How do you grip a surface made largely of strands, where prolines, alanines and larger aliphatic side chains are interspersed with serines, glutamines and charged groups? A binder has to cover the nonpolar parts without stranding polar groups away from water. Here that surface belongs to a fluoroacetyl-CoA-specific thioesterase-like domain-containing protein from Actinomycetota, and its partner is a 77-residue helical minibinder.

Target sequence: MALEPPIPAAADYTVTEDDLATALASGDVEVLATPRVIAWCEAQTMAAVNDYVSDEETTVGMRVRVDHVNPTGLGATVRVSALLTRVDGRRLTFQVSASEINDNAEPLQIAMGQITRVIVFRNRFMERVDIS

Starting binder: SRSALEILLEAFAVIAKYVNADKETLKEGKKYPLGPIKKLLKELKELLKKSKNKNHKIIVEDLIELVEAIIKRIEAQ

Predicted structure:
Amino acid sequence: MALEPPIPAAADYTVTEDDLATALASGDVEVLATPRVIAWCEAQTMAAVNDYVSDEETTVGMRVRVDHVNPTGLGATVRVSALLTRVDGRRLTFQVSASEINDNAEPLQIAMGQITRVIVFRNRFMERVDIS
Amino acid sequence: SRSALEILLEAFAVIAKYVNADKETLKEGKKYPLGPIKKLLKELKELLKKSKNKNHKIIVEDLIELVEAIIKRIEAQ
């Protein structure tokens, strides 16, 4: 299958105690941690392209430029989306977004930005890690 | 007419510029580019009608709501 933009992925996440800044030691307030938002965004970039690479290939994160612009509390539902927007050889550029979803209110944008992944061969990439 | 990718990229650019915009930026937006942003909203709604993929629909619906919120903020200036 061809990697031809746009390629979307999206998922909803519920904020648990394990997702809080206090739990990740990234802050001292009980709000959704920035590293967790980034991890959810990366998960969606992987989900968007995972079926488009061969079994011998994978993608790895390279660059993250994400603005975490609003805090989110325990129990909130966060919709995280990724859209492949550009392919430059093995370099893949995604637009990512996270919004707090509420049935009875307007959604609130909580994060947005760009993530770059790179297509790599699994064996060659792991040789770099295993052989020091 | 514009491709789906071009519409989506413009929507993300609008959101990036206005999600944290101060009052001065919002006031400038009232003169320009409020008109083009309203046109973008119409294009997103048409794109939603054509969307068959579940993930495309989710993203387009989210963008519509965010762009609507931005229009309201600009108009309130």

All structures and binding changes here are computed, not measured. Each variant is built on and compared with the reference, meaning the best design so far.

## Variant 1: H56M

Binder H56, in helix 3, rests against target P8. With methionine there, the binder is predicted to bind far more readily, and this becomes the reference. M56 reaches target P6 as well as P8, suggesting that a flexible, nonpolar chain suits these proline rings better than a polar imidazole.

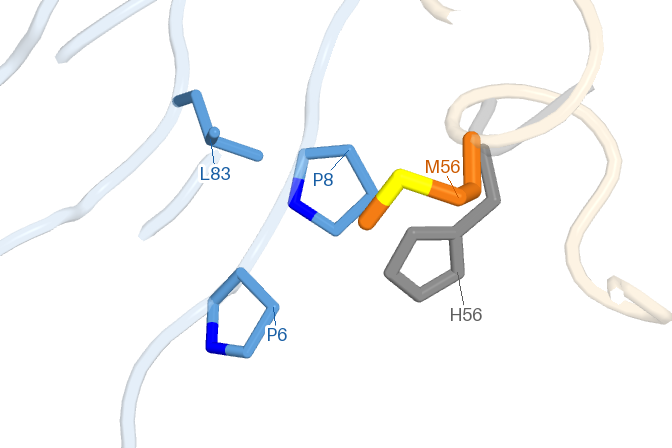
H56M beside target P6, P8 and L83, with the old side chain gray, the new one orange and target residues blue. Throughout, dashed lines are the polar contacts of just the one model drawn; a bond that most other predictions lack is treated as absent in the text.

## Variant 2: L9H/N20L

Binder L9, in helix 1, contacts target T85, while loop residue N20 hydrogen-bonds to the backbone of target V69. The prediction is a large impairment, so both mutations are dropped. H9 only grazes T85, L20 trades the hydrogen bond for nonpolar contact with target V69 and M112, and binder L66 loses target Q109. Leucine's side chain cannot satisfy a backbone polar group, but either mutation could be responsible.

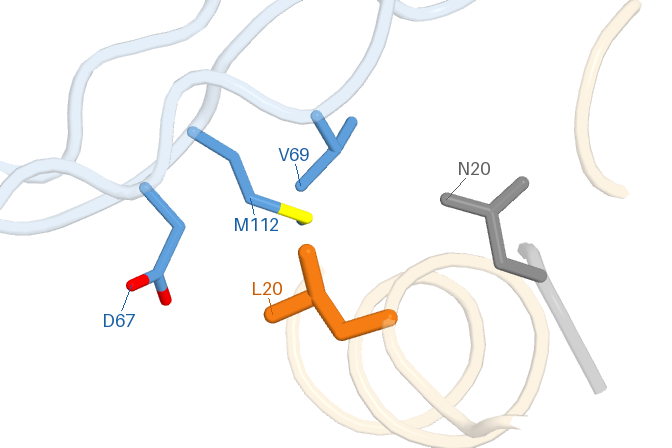
N20L near target D67, V69 and M112, with the old binder overlaid on the new pose.

## Variant 3: A69K

Binder A69, in helix 3, just brushes target E106. In silico, affinity is on par with the reference, which stays. Lysine hardly reaches E106 either, so nearby opposite charges do not guarantee a salt bridge.

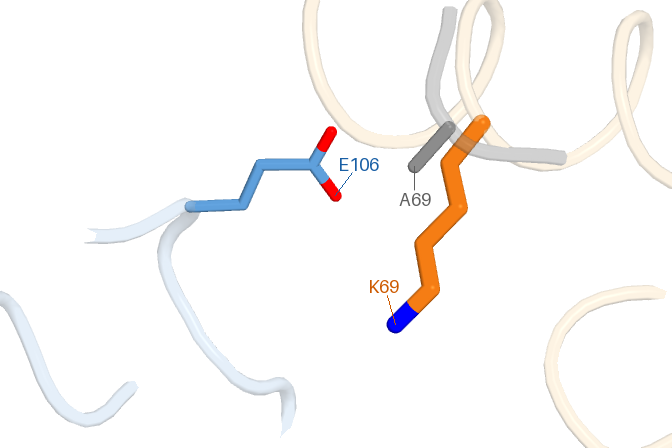
A69K beside target E106.

## Variant 4: M56R

Binder M56 covers target P6 and P8. Arginine weakens the modelled association, so methionine stays. R56 makes only marginal contact with the prolines, which probably offer its charge nothing in exchange for leaving water.

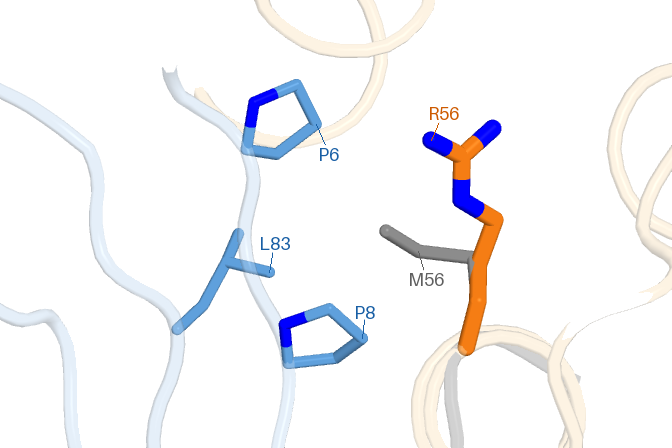
M56R with target P6, P8 and L83.

## Variant 5: N55S

Binder N55, in helix 3, lies against target P8 and A9. Following N55S, computed binding is essentially unchanged, and the reference stands. Serine keeps the same contacts, so the amide appears dispensable.

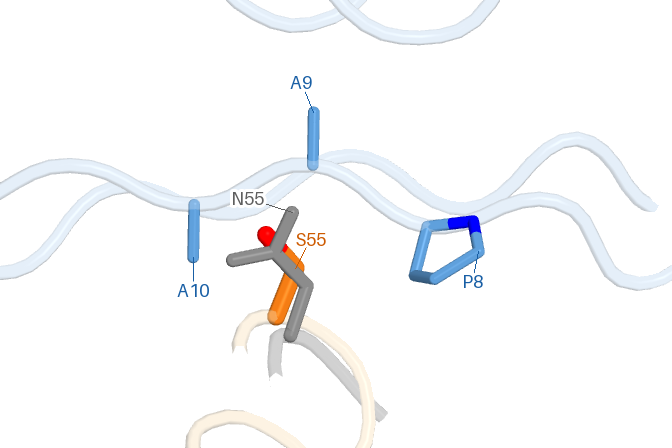
N55S beside target P8, A9 and A10.

## Variant 6: M56Y

Tyrosine replaces the binder methionine spanning target P6 and P8. This variant is expected to engage less tightly and is set aside. Y56 keeps P8 but misses P6, as the original histidine does. A rigid ring may be unable to follow the surface as methionine can.

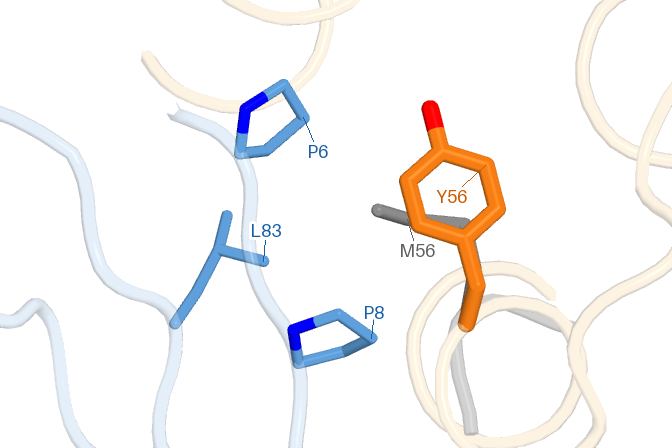
M56Y with target P6, P8 and L83.

## Variant 7: N55D

This puts a negative charge where binder N55 meets target P8 and A9. The binder is predicted to bind about as before, and N55 stays. D55 adds target A10 and binder F12 gains target L83, while binder V19 loses target Q109 and M112. These shifts may cancel or simply matter little.

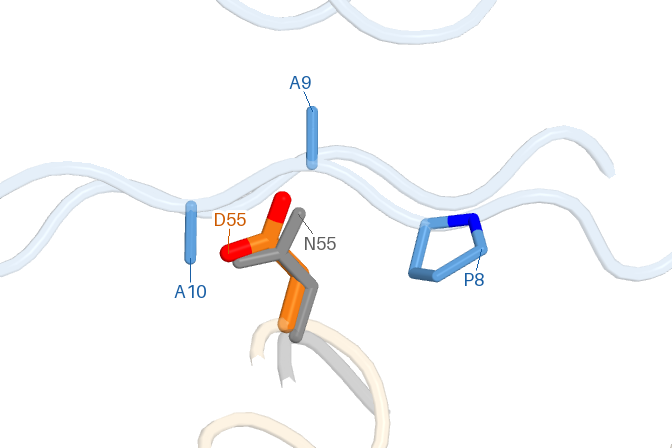
N55D near target P8, A9 and A10.

## Variant 8: V19W

Binder V19 sits in a loop against target Q109 and M112. The computed result is a probable wash, so valine remains. W19 contacts target L108 and Q109, and the extra bulk seems to relocate the contact without improving it.

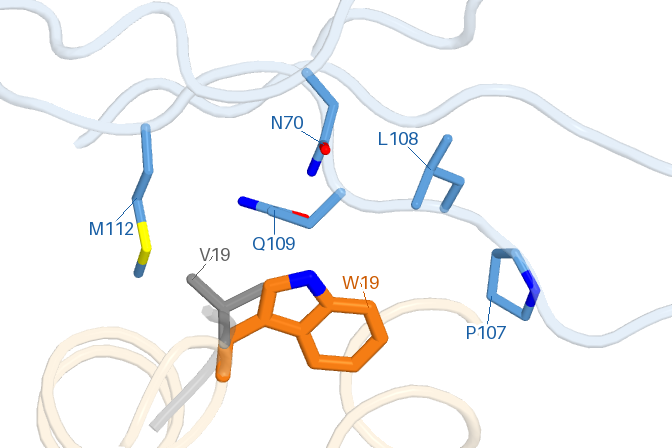
V19W among target N70, P107, L108, Q109 and M112.

## Variant 9: F12M/N55V

Binder F12, in helix 1, leans on target Q95, and N55 on target P8 and A9. Modelled affinity roughly matches the reference, and neither mutation is kept. M12 adds target L83 and V55 adds target A10, but binder I15 loses target M112 and binder L66 loses target Q109, possibly offsetting those gains.

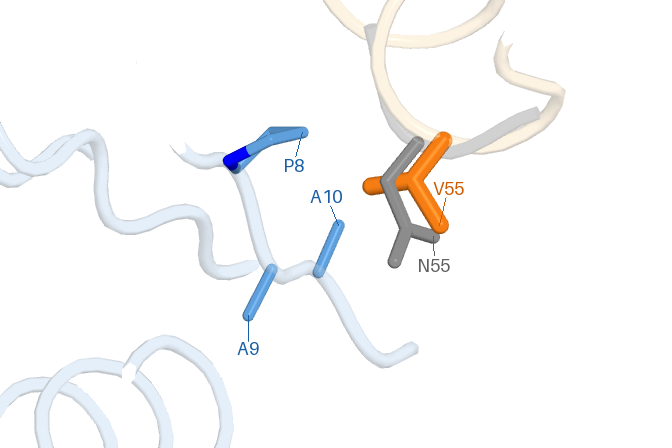
N55V with target P8, A9 and A10.

## Variant 10: F12I

Here the binder's ring against target Q95 becomes a branched aliphatic chain. The predicted association hardly changes, and F12 stays. I12 still meets Q95, although binder I15 loses target M112. Aromaticity seems unnecessary at this position.

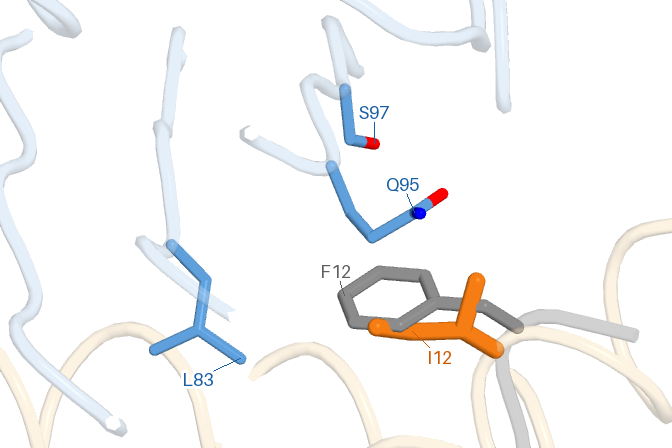
F12I beside target L83, Q95 and S97.

## Variant 11: N53V

Binder loop residue N53 only skims target P8. With valine, the complex shows about the same computed binding, and the reference holds. V53 is just as peripheral, presumably too exposed for added hydrophobicity to pay.

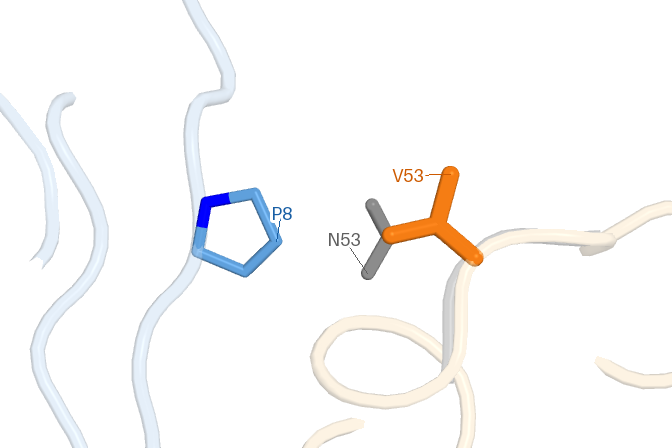
N53V near target P8.

## Variant 12: E65K/L66H

In helix 3, binder E65 contacts target P107 and L66 contacts target Q109. The double mutant is predicted to engage far more tightly and becomes the reference, carrying H56M along.

K65 still rests on P107. H66 hydrogen-bonds to target S99 and Q109 while lying against P107, L108 and Q109. Elsewhere, binder A69 settles onto target E106, and binder V19 exchanges target M112 for V69. Histidine plausibly suits this mixed patch because it combines a flat ring with hydrogen-bonding nitrogens that leucine lacks. The charge reversal at 65 could also help near the acidic E106, and no variant separates the two effects.

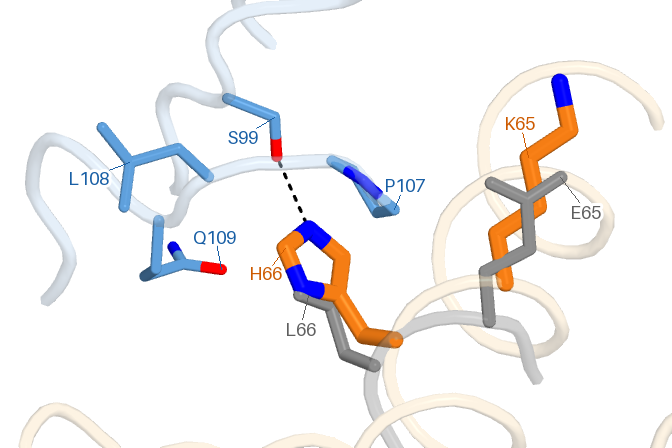
E65K/L66H with target S99, P107, L108 and Q109.

## Variant 13: I15V/N53D

Binder I15, in helix 1, touches target Q109 and M112, while N53 sits at the fringe of target P8. The variant is expected to bind about as readily as the reference and is not adopted. V15 retains both partners and D53 remains marginal, which likely explains the tolerance.

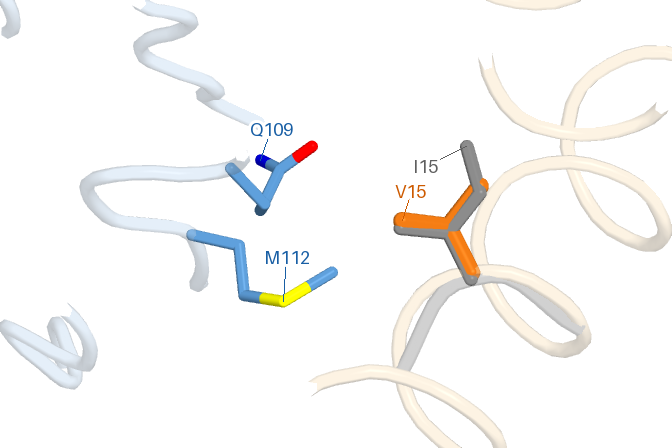
I15V beside target Q109 and M112.

## Variant 14: M56D

Aspartate replaces the binder methionine over target P6 and P8. The calculation indicates an impairment, so M56 stays. D56 loses P6 and scarcely reaches P8. It is probably both too short and too strongly hydrated for this patch.

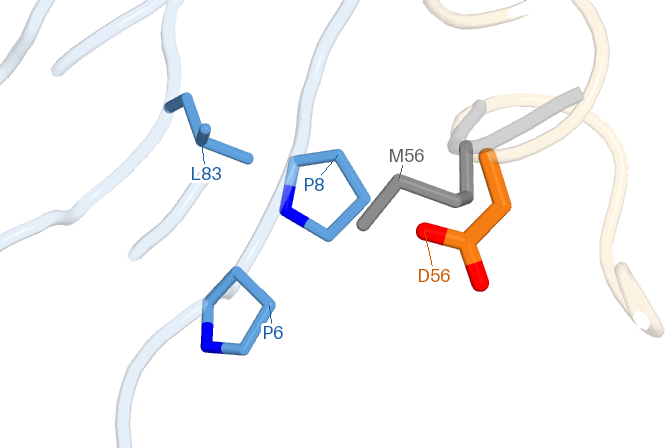
M56D with target P6, P8 and L83.

## Variant 15: N55G

Glycine removes the binder side chain touching target P8 and A9. In silico, affinity is about level, and the reference is retained. Only a glancing contact with P8 survives, suggesting that the contacts at position 55 contribute little.

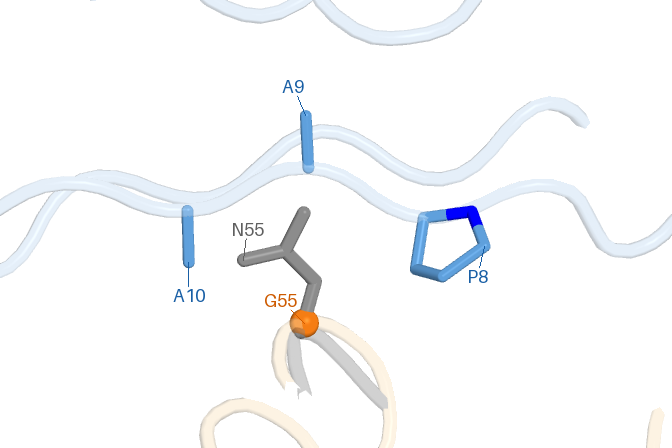
N55G near target P8, A9 and A10.

## Variant 16: I58T/I59S

In helix 3, binder I58 lies against target A10 and R79, and I59 against target P8 and S81. The pair greatly weakens the predicted association and is discarded. T58 merely grazes A10, as S59 does P8. Further along, binder D62 loses its hydrogen bond to target S99, and H66 loses target L108. The smaller, polar residues may seat the whole helix less well, though their individual shares are unknown.

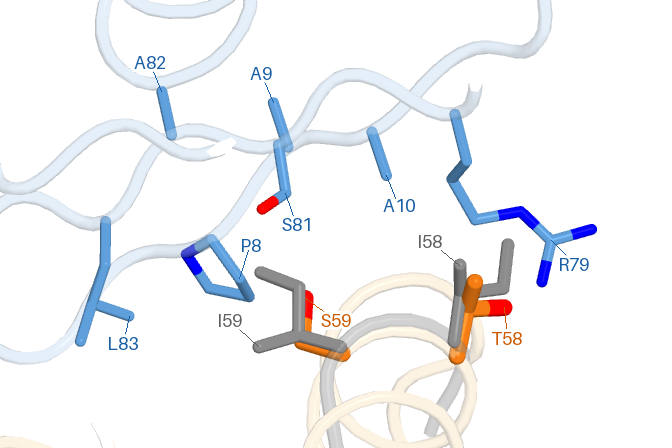
I58T/I59S facing target P8, A9, A10, R79, S81, A82 and L83.

## Variant 17: V19P

In the current reference, binder V19 contacts target V69 and Q109. Following V19P, modelled binding is impaired, and valine stays. P19 has no consistent target contact, and binder N20 loses its hydrogen bond to the V69 backbone, although binder F12 gains target M112. Since tryptophan is tolerated in the earlier reference, the likely trouble is proline's constraint on the loop backbone.

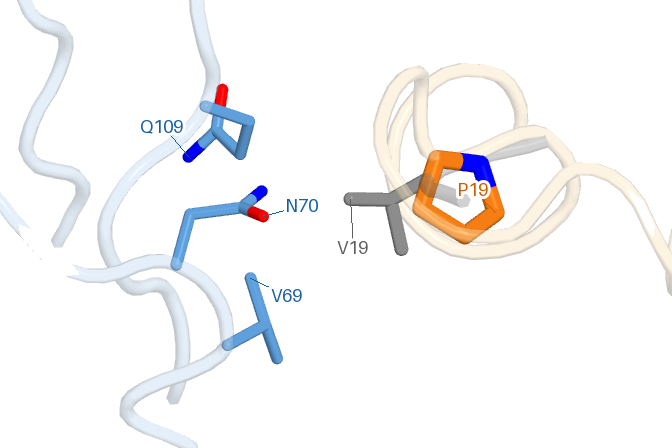
V19P near target V69, N70 and Q109.

## The best design and what the target wants

The best design is variant 12, H56M/E65K/L66H relative to the start. It is predicted to bind far better than the starting binder, with a confidently modelled interface.

Final sequence: SRSALEILLEAFAVIAKYVNADKETLKEGKKYPLGPIKKLLKELKELLKKSKNKNMKIIVEDLIKHVEAIIKRIEAQ

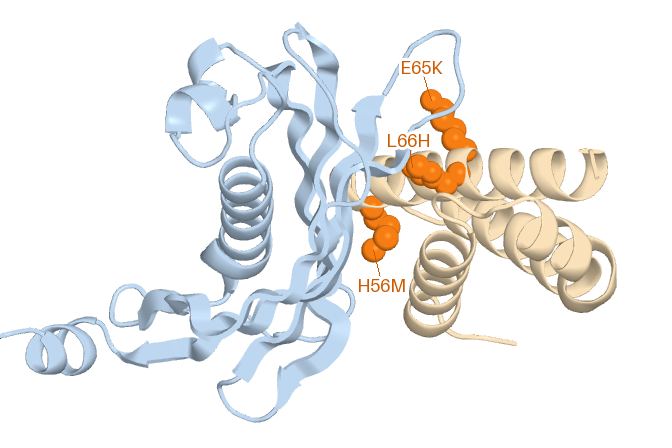
The final complex, with the target pale blue, the binder pale orange and the side chains from H56M/E65K/L66H as orange spheres.

On binder helix 3, the predictions favor a flexible, nonpolar side chain at 56 that spans target P6 and P8, with methionine ranking above histidine, tyrosine, arginine and aspartate. They favor the bulky aliphatic pair I58 and I59 against the target's strands, and K65 together with H66, whose ring hydrogen-bonds to target S99 and Q109. In helix 1 and the following loop, they favor keeping L9 against target T85 together with N20 bonded to the target V69 backbone.

Binder positions 12, 15 and 19 accept some other hydrophobic residues, while the substitutions tried at 53, 55 and 69 make little predicted difference. What the predictions argue against is a charge or ring at 56, small polar residues at both 58 and 59, the L9H/N20L combination, and proline at 19.